The starting design was a 67-residue helical minibinder, modeled against the substrate-binding protein of a molybdate ABC transporter from Alphaproteobacteria. The structures here were computed, so every effect on binding is a prediction and none is a measurement.

The target, possibly one domain of the full protein: MVFAFLISLGSSAGFAKNLTYLYAAASTQNVVEAVLKSYNTKSETRFLPVYGATSALARQILDGAPASLFLAANKVWMDRITESNLVRKSKNVFFNRLVLVAPQTSSLKLTENKLSNIHLHLNGGRLAVAEVSAVPAGIYAKQALKNLQVWPKIKDKLAQSTNVRAALALVERDEVPLGIVYHTDSLASPYVKTLLEIPENTHEKIAYPLALLNNKEQPEEALKLFKFFFSEQSRYIFHKHGFKTD

The starting binder: RRELSEREKQDLFLEIAYVLGLGDGELSFFALDTPEGNEYYRAFLRAHPEFFARADPAVAEIARAFL

This is the structural model for those sequences.
């Protein structure tokens, strides 16, 4: 009985909260929430997620925000953080994939050796993609179509959208027979089906770098969570959310 | 107009994304490496004149030189 009162005075004021933050790209929110729910620790450190566009999060970190971990959606902002000596270590934690999709009602079946002939399956329609000159998903799709040696035959048969979500919507509405989107986008829609994964070697990796930042407050607890993102438990979670891991 | 250095391309991309609140899937840095991507960026900047009022003055100058 006496120990209960002394414990409240001795170790921590209300759990002696060592709050620190995981800054994560908004597009990774669902998978990050699942990882954090799976992360079971007896540590008094709590990791609070902060979600936003990678640019906004990186700016906050450069301005001295107290982040322990940073999960970026692109390499450019991670490189800027690294150049400022704010990164203790960094590694790609998971990758998105490009997939060829059709409307859910489509009877089309393709094998990988037919990817160089996608243009023959448009039936006078178009291939939905994000805009290929400046939108990330479109740039990846163009890289893939070039490396599959189909670009000259399909470049004039594109339906280009301002983002990958809009390209997906064309396929969902059966306005086009085929589209190239992220695998995570396809899994989120009941109105499309994945015909094939686009081979990874046809485009640059769609990587999500995770950084352990130079945060002096809880360096060992931050390292534990960083390592957990590379655990088999986390890999299972990433795969369930449509990501690929090395 | 003039060619941008790699640092200037980086600064331009990052400031556009920050000032205009772009999501990660809306504009690629690597588009600044191609003529077609450069034209997309120019059209984008012309459609968003508020960028110049809100951006870091040094980056606004880079954007003007790029246009």
């Amino acid at each position: 009985m006496v120990f209960a009162f002394l414990i409240s005075l001795g170790s921590s004021a209300g759990f002696a909260k060592n709050l620190t933050y995981l800054y994560a790209a908004a597009s990774t929110q669902n998978v990050v929430e699942a990882v954090l729910k799976s992360y079971n620790t007896k540590s008094e450190t709590r990791f609070l997620p902060v979600y936003g566009a990678t640019s906004a999060l990186a700016r906050q970190i450069l301005d001295g925000a107290p982040a322990s971990l940073f999960l970026a959606a692109n390499k450019v902002w991670m490189d800027r953080i690294t150049e400022s000596n704010l990164v203790r270590k960094s590694k790609n934690v998971f990758f998105n994939r490009l997939v060829l999709v059709a409307p859910q009602t489509s009877s089309l079946k393709l094998t990988e050796n037919k990817l160089s002939n996608i243009h023959l399956h448009l039936n006078g329609g178009r291939l939905a993609v994000a805009e290929v000159s400046a939108v990330p998903a479109g740039i990846y799709a163009k890289q893939a179509l070039k490396n599959l040696q189909v670009w000259p035959k399909i470049k004039d048969k594109l339906a280009q959208s301002t983002n990958v979500r809009a390209a997906l919507a064309l396929v969902e509405r059966d306005e086009v027979p085929l589209g190239i989107v992220y695998h995570t986008d396809s899994l989120a829609s009941p109105y499309v089906k994945t015909l094939l994964e686009i081979p990874e070697n046809t485009h640059e990796k769609i990587a999500y770098p995770l950084a352990l930042l130079n945060n002096k407050e809880q360096p060992e607890e931050a390292l534990k969570l960083f390592k957990f993102f590379f655990s088999e438990q986390s890999r299972y979670i990433f795969h369930k959310h449509g990501f690929k891991t090395d | 107009r003039r060619e941008l250095s790699e640092r200037e391309k980086q600064d331009l991309f990052l400031e556009i994304a920050y000032v205009l609140g772009l999501g990660d899937g809306e504009l690629s840095f690597f588009a600044l490496d191609t003529p077609e991507g450069n034209e997309y960026y120019r059209a984008f900047l012309r459609a968003h004149p508020e960028f110049f009022a809100r951006a870091d003055p040094a980056v606004a100058e880079i954007a003007r030189a790029f246009l």

The binder's first helix laid Phe13 and Leu14 against target Trp77. Its Gln10 and Asp11 met target Arg80 through a hydrogen bond and a salt bridge, while its Glu15 and Tyr18 engaged target Arg59. In the following loop, binder Asp24 hydrogen-bonded to target Thr54, and binder Ser28 paired backbone to backbone with target Ala134. Farther along, binder Phe29 rested on target Val76, and binder Ala31 and Tyr40 leaned on target Ala134.

Each trial made one or two replacements in the best design so far, called the parent sequence.

## Trial 1: Glu26Asp/Val59Ile

The Glu26Asp/Val59Ile pair was predicted to be harmless, with no gain over the parent sequence. In the binder's loop, Glu26 had grazed target Ala134, Val135 and Pro136. The shorter Asp kept the charge and made equally light contact, now with target Val135, Pro136, Thr162 and Asn163. Position 59, in the binder's fifth helix, had no lasting contact either way. Neither replacement was kept.

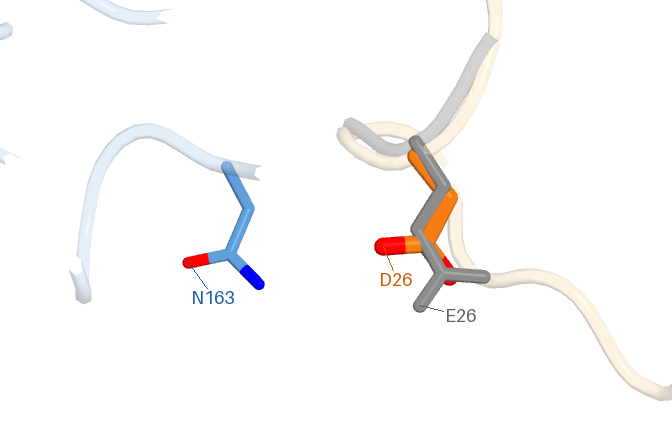
Glu26Asp near target Asn163, with the old side chain in gray, the new one in orange and the target residue in blue. Dashes in these pictures mark polar contacts in a single prediction; the text goes by what most predictions agree on, which may be fewer bonds.

## Trial 2: Asp33Leu

Asp33Leu gave a better predicted binder and became the parent sequence. Neither side chain at this position in the second helix held a steady contact with the target, so the contacts did not explain the gain. Leucine generally suits a helix better than aspartate does, and it may have steadied the binder's own fold.

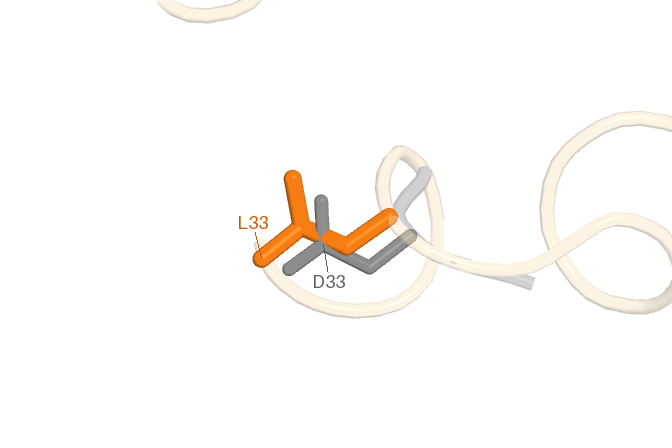
Asp33Leu, with no target residue near enough to draw.

## Trial 3: Glu26Ile/Gly37Ser

Together, Glu26Ile/Gly37Ser were predicted to diminish binding sharply and were dropped. Binder Glu26 had lightly touched target Val135, Pro136 and Thr162, while Gly37, in the third helix, had skimmed target Ser133. The variant could not be placed reliably on the target. A branched hydrophobic residue may have disturbed the loop, or serine may have crowded a close approach, but the effects could not be separated.

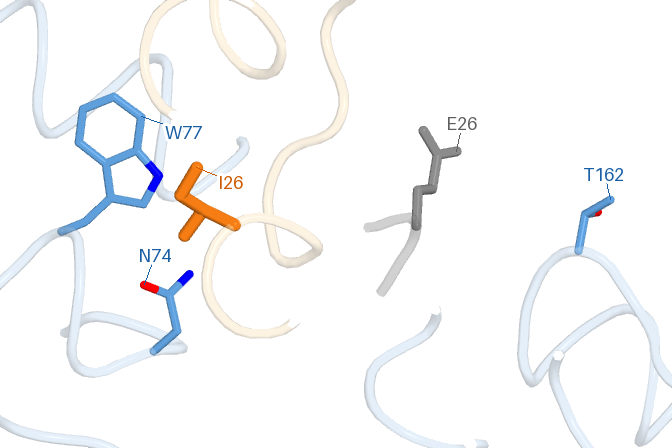
Glu26Ile overlaid on the parent's pose, with target Asn74, Trp77 and Thr162.

## Trial 4: Phe13Tyr

Phe13Tyr was expected to leave affinity about where it was. From the first helix, the phenylalanine ring had pressed against target Val76 and Trp77, whereas tyrosine only brushed Trp77. A second kind of aromatic ring seemed acceptable here, but its hydroxyl brought no evident benefit, and Phe13 stayed.

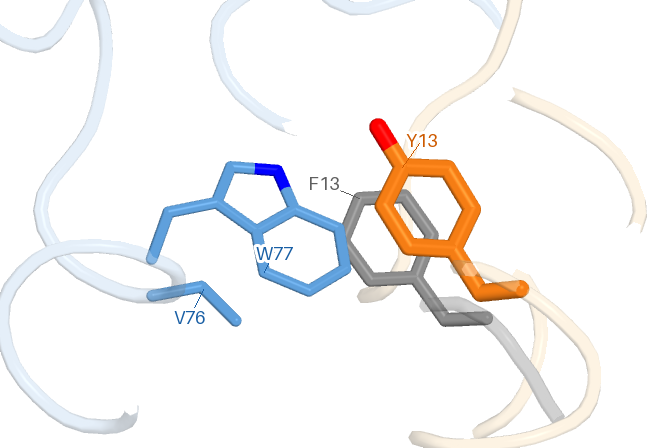
Phe13Tyr beside target Val76 and Trp77.

## Trial 5: Asp24Trp/Gly37Leu

The Asp24Trp/Gly37Leu variant was a far poorer predicted binder and was set aside. Binder Asp24 had nestled against target Ala53, Thr54 and Ala73, hydrogen-bonding to both the backbone and side chain of Thr54. Binder Gly37 had just reached target Ser133. No dependable bound arrangement emerged afterward. Tryptophan probably could not reproduce the small carboxylate's fit, although the bulk added at position 37 could also have been responsible.

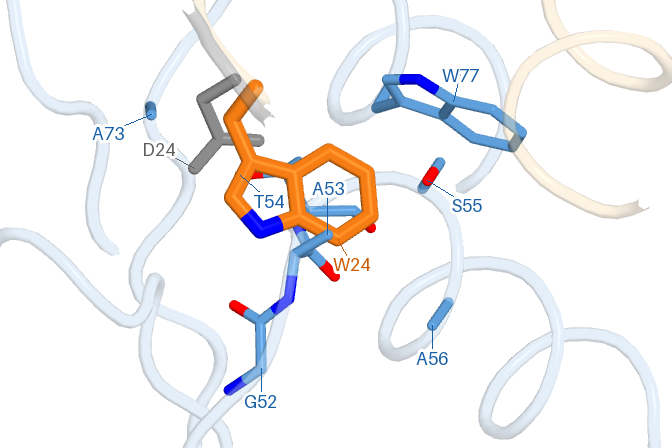
Asp24Trp superimposed on the parent's pose, among target residues including Ala53, Thr54, Ser55, Ala73 and Trp77.

## Trial 6: Phe30Leu

Predicted binding was essentially unchanged by Phe30Leu. In the second helix, Phe30 had made only glancing contact with target Val76. Leucine settled against target Ile139 instead, and binder Leu14 picked up packing with target Val76. These added hydrophobic contacts brought no net advantage, so the parent sequence stood.

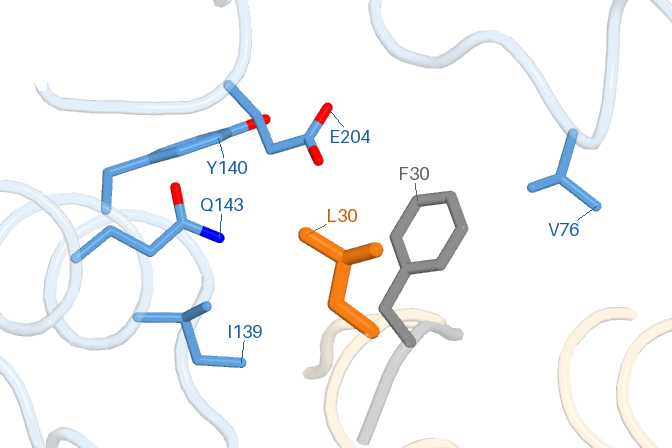
Phe30Leu with target Val76, Ile139, Tyr140, Gln143 and Glu204.

## Trial 7: Gly25Val

Gly25Val was predicted to be very harmful and was discarded. This loop glycine had lain just within reach of target Val135, Pro136, Thr162 and Asn163, and with valine the binder's placement became uncertain. Glycine takes little room and allows backbone angles that valine resists, so crowding or a distorted loop could explain the loss. Even a residue with faint contacts can be hard to replace.

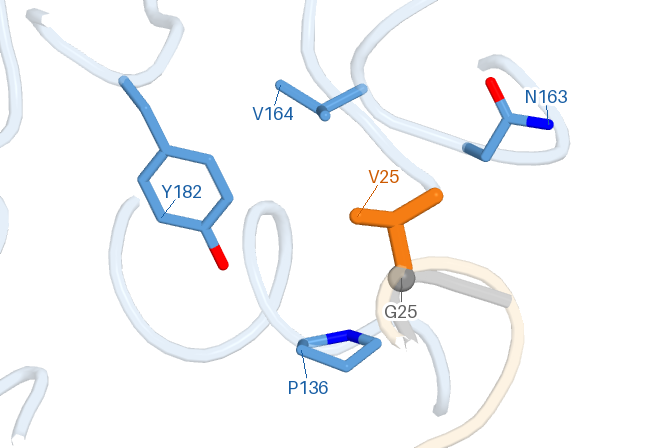
Gly25Val near target Pro136, Asn163, Val164 and Tyr182.

## Trial 8: Leu14Tyr/Asp24Gln

Leu14Tyr/Asp24Gln was expected to reduce affinity greatly, leaving the parent sequence in place. Binder Leu14 had lain against target Trp77 and Arg80, and binder Asp24 had held its hydrogen bonds to target Thr54. The variant yielded no trustworthy complex. Tyrosine added bulk to the helix face, while glutamine lengthened the loop side chain and removed its charge. Either change might have spoiled the fit.

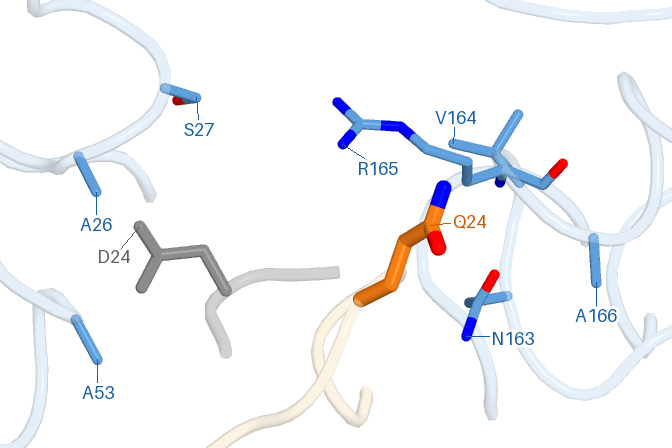
Asp24Gln laid onto the parent's pose, near target residues including Ala26, Ser27, Ala53, Asn163 and Arg165.

## Trial 9: Phe13Arg

With Phe13Arg, the design became a much poorer predicted binder, and the replacement was rejected. Phenylalanine had covered target Val76 and Trp77, whereas the arginine variant had no well-defined position on the target. Since tyrosine had been tolerated, the likely lesson was that this nonpolar patch suited an aromatic ring far better than a flexible, charged chain.

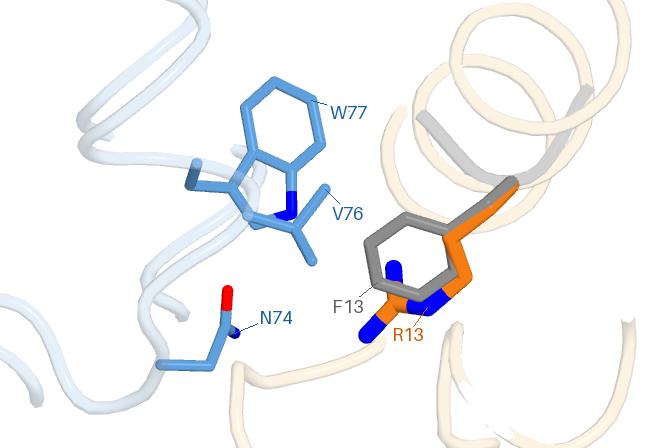
Phe13Arg overlaid on the parent's pose, with target Asn74, Val76 and Trp77.

## Trial 10: Ala17Thr

Ala17Thr was predicted to boost binding and joined Asp33Leu in the parent sequence. In the first helix, alanine had only grazed target Ser55 and Trp77, but threonine formed a hydrogen bond to Trp77. Neighboring binder residues also gained packing: Phe13 with target Asn74, Leu14 with target Val76, and Tyr18 with target Trp77. A small side chain with a hydroxyl apparently gave the tryptophan a polar partner and helped seat the helix.

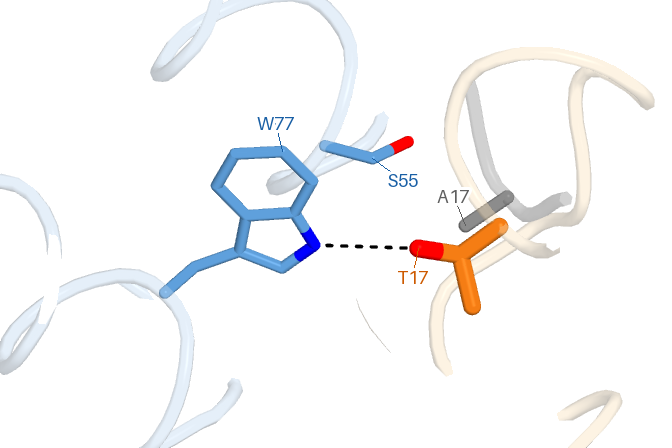
Ala17Thr beside target Ser55 and Trp77.

## Trial 11: Asp11Gln/Gly37Thr

The combination Asp11Gln/Gly37Thr was predicted to be severely harmful and went no further. Binder Asp11, in the first helix, had formed a salt bridge with target Arg80, and binder Gly37 had sat close to target Ser133. No reliable placement remained. Neutral glutamine could not preserve a salt bridge, but this was also the third steep loss involving a larger residue at position 37, so neither replacement could be blamed alone.

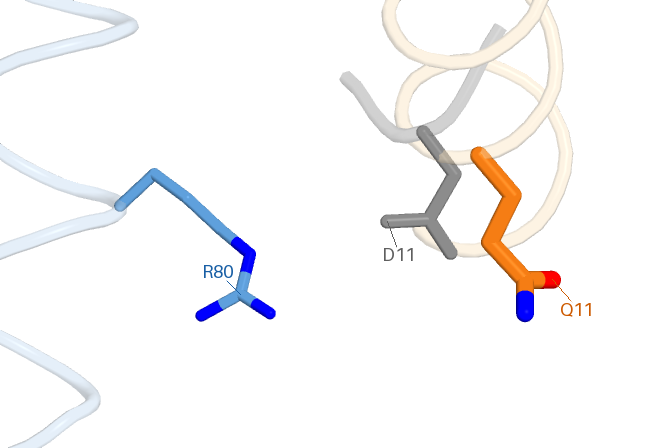
Asp11Gln and target Arg80.

## Trial 12: Leu27Phe

Leu27Phe was expected to reduce affinity substantially and was not retained. Both side chains at this loop position made only slight contact with target Ala134 and Pro136. Elsewhere, binder Tyr18 gained packing against target Ser55, while binder Phe13 lost its packing against target Asn74. These modest shifts did not account for so large a drop.

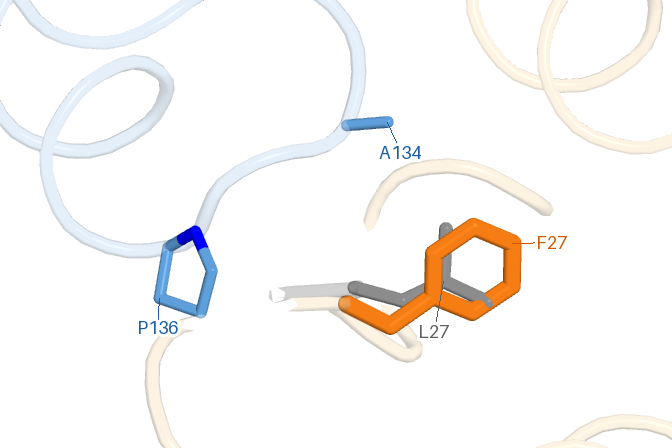
Leu27Phe near target Ala134 and Pro136.

## Trial 13: Phe30Gln/Ala31Gly

Phe30Gln/Ala31Gly was expected to enhance affinity, and both replacements entered the parent sequence. In the preceding model, Phe30 had no persistent target contact. Glutamine reached from the second helix to lie against target Ile139 and hydrogen-bond to target Glu204. Binder Ala31 had rested on target Ala134, whereas glycine only skimmed target Ser133, Ala134 and Ile139. Binder Tyr18, Tyr40 and Tyr41 gained packing with target Ser55, Val135 and Ala134, respectively.

Leucine at position 30 had also reached Ile139 without benefit, which suggested that the hydrogen bond mattered. However, removing the methyl group at position 31 may have let the third helix settle closer, and neither replacement was tested alone.

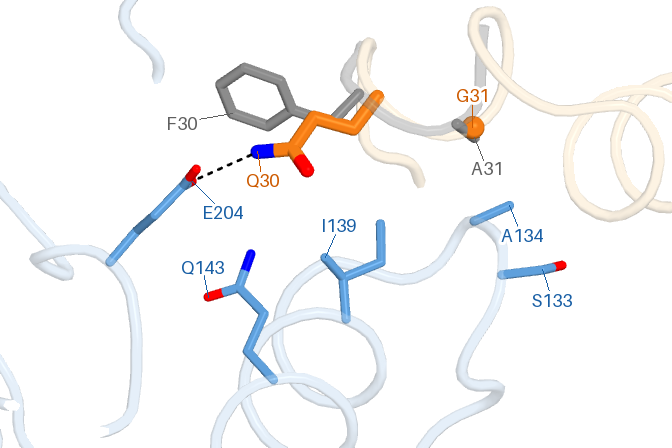
Phe30Gln/Ala31Gly with target Ser133, Ala134, Ile139, Gln143 and Glu204.

## Trial 14: Leu14Lys/Asp24His

Leu14Lys/Asp24His produced a far poorer predicted binder and was abandoned. Binder Leu14 had fitted against target Val76, Trp77 and Arg80, while binder Asp24 had contacted target Thr54 and Ala73. The new complex was too uncertain to interpret. Lysine would bring positive charge to a largely nonpolar site beside an arginine, and histidine would put a ring in place of a compact acid. Either could have caused the loss.

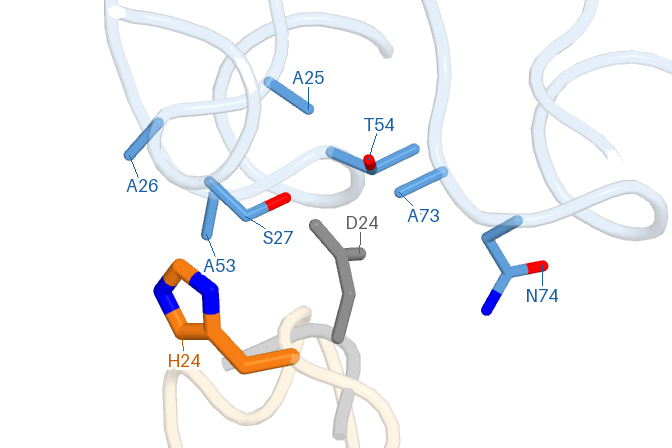
Asp24His superimposed on the parent's pose, among target residues including Ala25, Ala53, Thr54, Ala73 and Asn74.

## Trial 15: Phe29Tyr

Phe29Tyr was predicted to be harmless but no improvement, so Phe29 remained. Both rings lay against target Val76 from the binder's second helix. The shared aromatic surface probably supplied the useful contact, with the hydroxyl adding little.

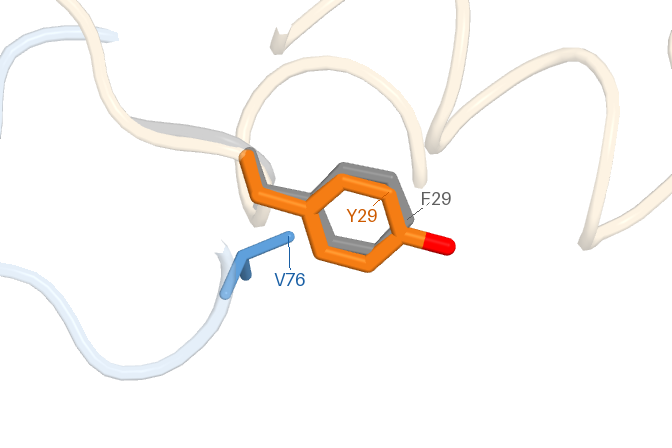
Phe29Tyr beside target Val76.

## Trial 16: Leu14Met

Expected affinity held roughly level with Leu14Met, and the parent sequence kept its leucine. Methionine covered the same target residues, Val76, Trp77 and Arg80, suggesting that a flexible hydrophobic chain of similar size could do the same job. This was the only clean test of position 14, since tyrosine and lysine had each arrived with a replacement of Asp24.

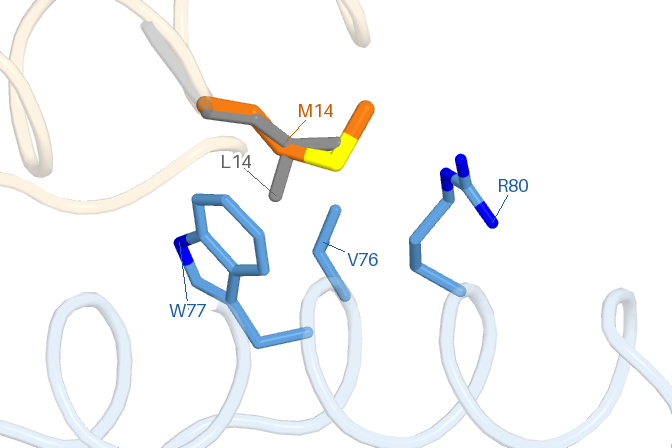
Leu14Met with target Val76, Trp77 and Arg80.

## Trial 17: Asp24Pro

Asp24Pro was predicted to diminish binding drastically and was not adopted. Aspartate had hydrogen-bonded to target Thr54 and tucked against it and Ala73, but the proline variant found no convincing seat. Here a change at position 24 was enough by itself. Because proline both removes the carboxylate and restricts the backbone, the cause could have been lost bonding, altered loop shape or both.

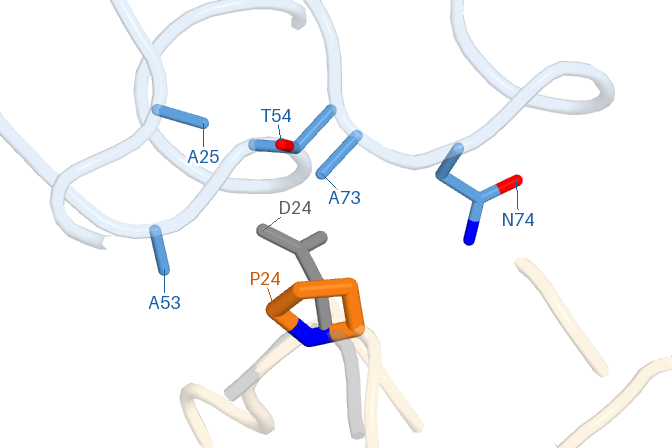
Asp24Pro laid onto the parent's pose, with target Ala25, Ala53, Thr54, Ala73 and Asn74.

## The final design

The best design came from trial 13 and carried Ala17Thr/Phe30Gln/Ala31Gly/Asp33Leu. It was a far better predicted binder than the start, with a confidently modeled interface.

Its sequence: RRELSEREKQDLFLEITYVLGLGDGELSFQGLLTPEGNEYYRAFLRAHPEFFARADPAVAEIARAFL

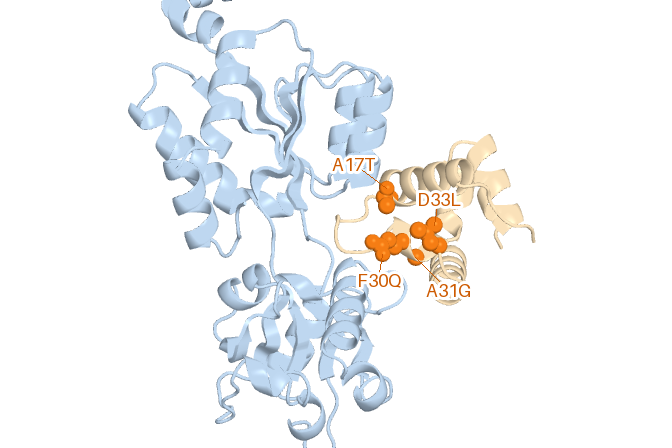
The final complex, with the target in pale blue, the binder in pale orange and side chains that differ from the start as orange spheres.

## What this target wanted from a binder

Around target Val76 and Trp77, the predictions favored a hydrophobic face: aromatic rings at binder positions 13 and 29, and leucine or methionine at 14. Beside these, binder Thr17 supplied a small polar side chain for target Trp77 and also made a hydrogen bond involving backbone with target Ser55. Binder Tyr18 spread across target Ser55, Ala56, Arg59 and Trp77.

Polar contacts surrounded that face. Binder Asp24 bonded to target Thr54, and every variant lacking it fared much worse, though only proline was tested alone. Binder Asp11 and Arg7 formed salt bridges with target Arg80 and Glu83, respectively, although Arg7 also sat near the like charge of Arg80.

Along target residues 131 to 139, the favored design used backbone hydrogen bonds involving binder Ser28 and Glu36, plus packing from binder Tyr40 and Tyr41. The predictions preferred binder Gln30 and Gly31 as a pair, with glutamine reaching target Glu204, and leucine over aspartate at 33 despite its lack of steady contact.

In the binder, they argued against arginine at 13, proline at 24, valine at 25 and phenylalanine at 27. Enlarging Gly37 or neutralizing Asp11 also looked risky, on evidence from paired replacements only. Overall, the predictions favored preserving the loop and the hydrophobic face while adding hydrogen bonds from positions that had made little contact.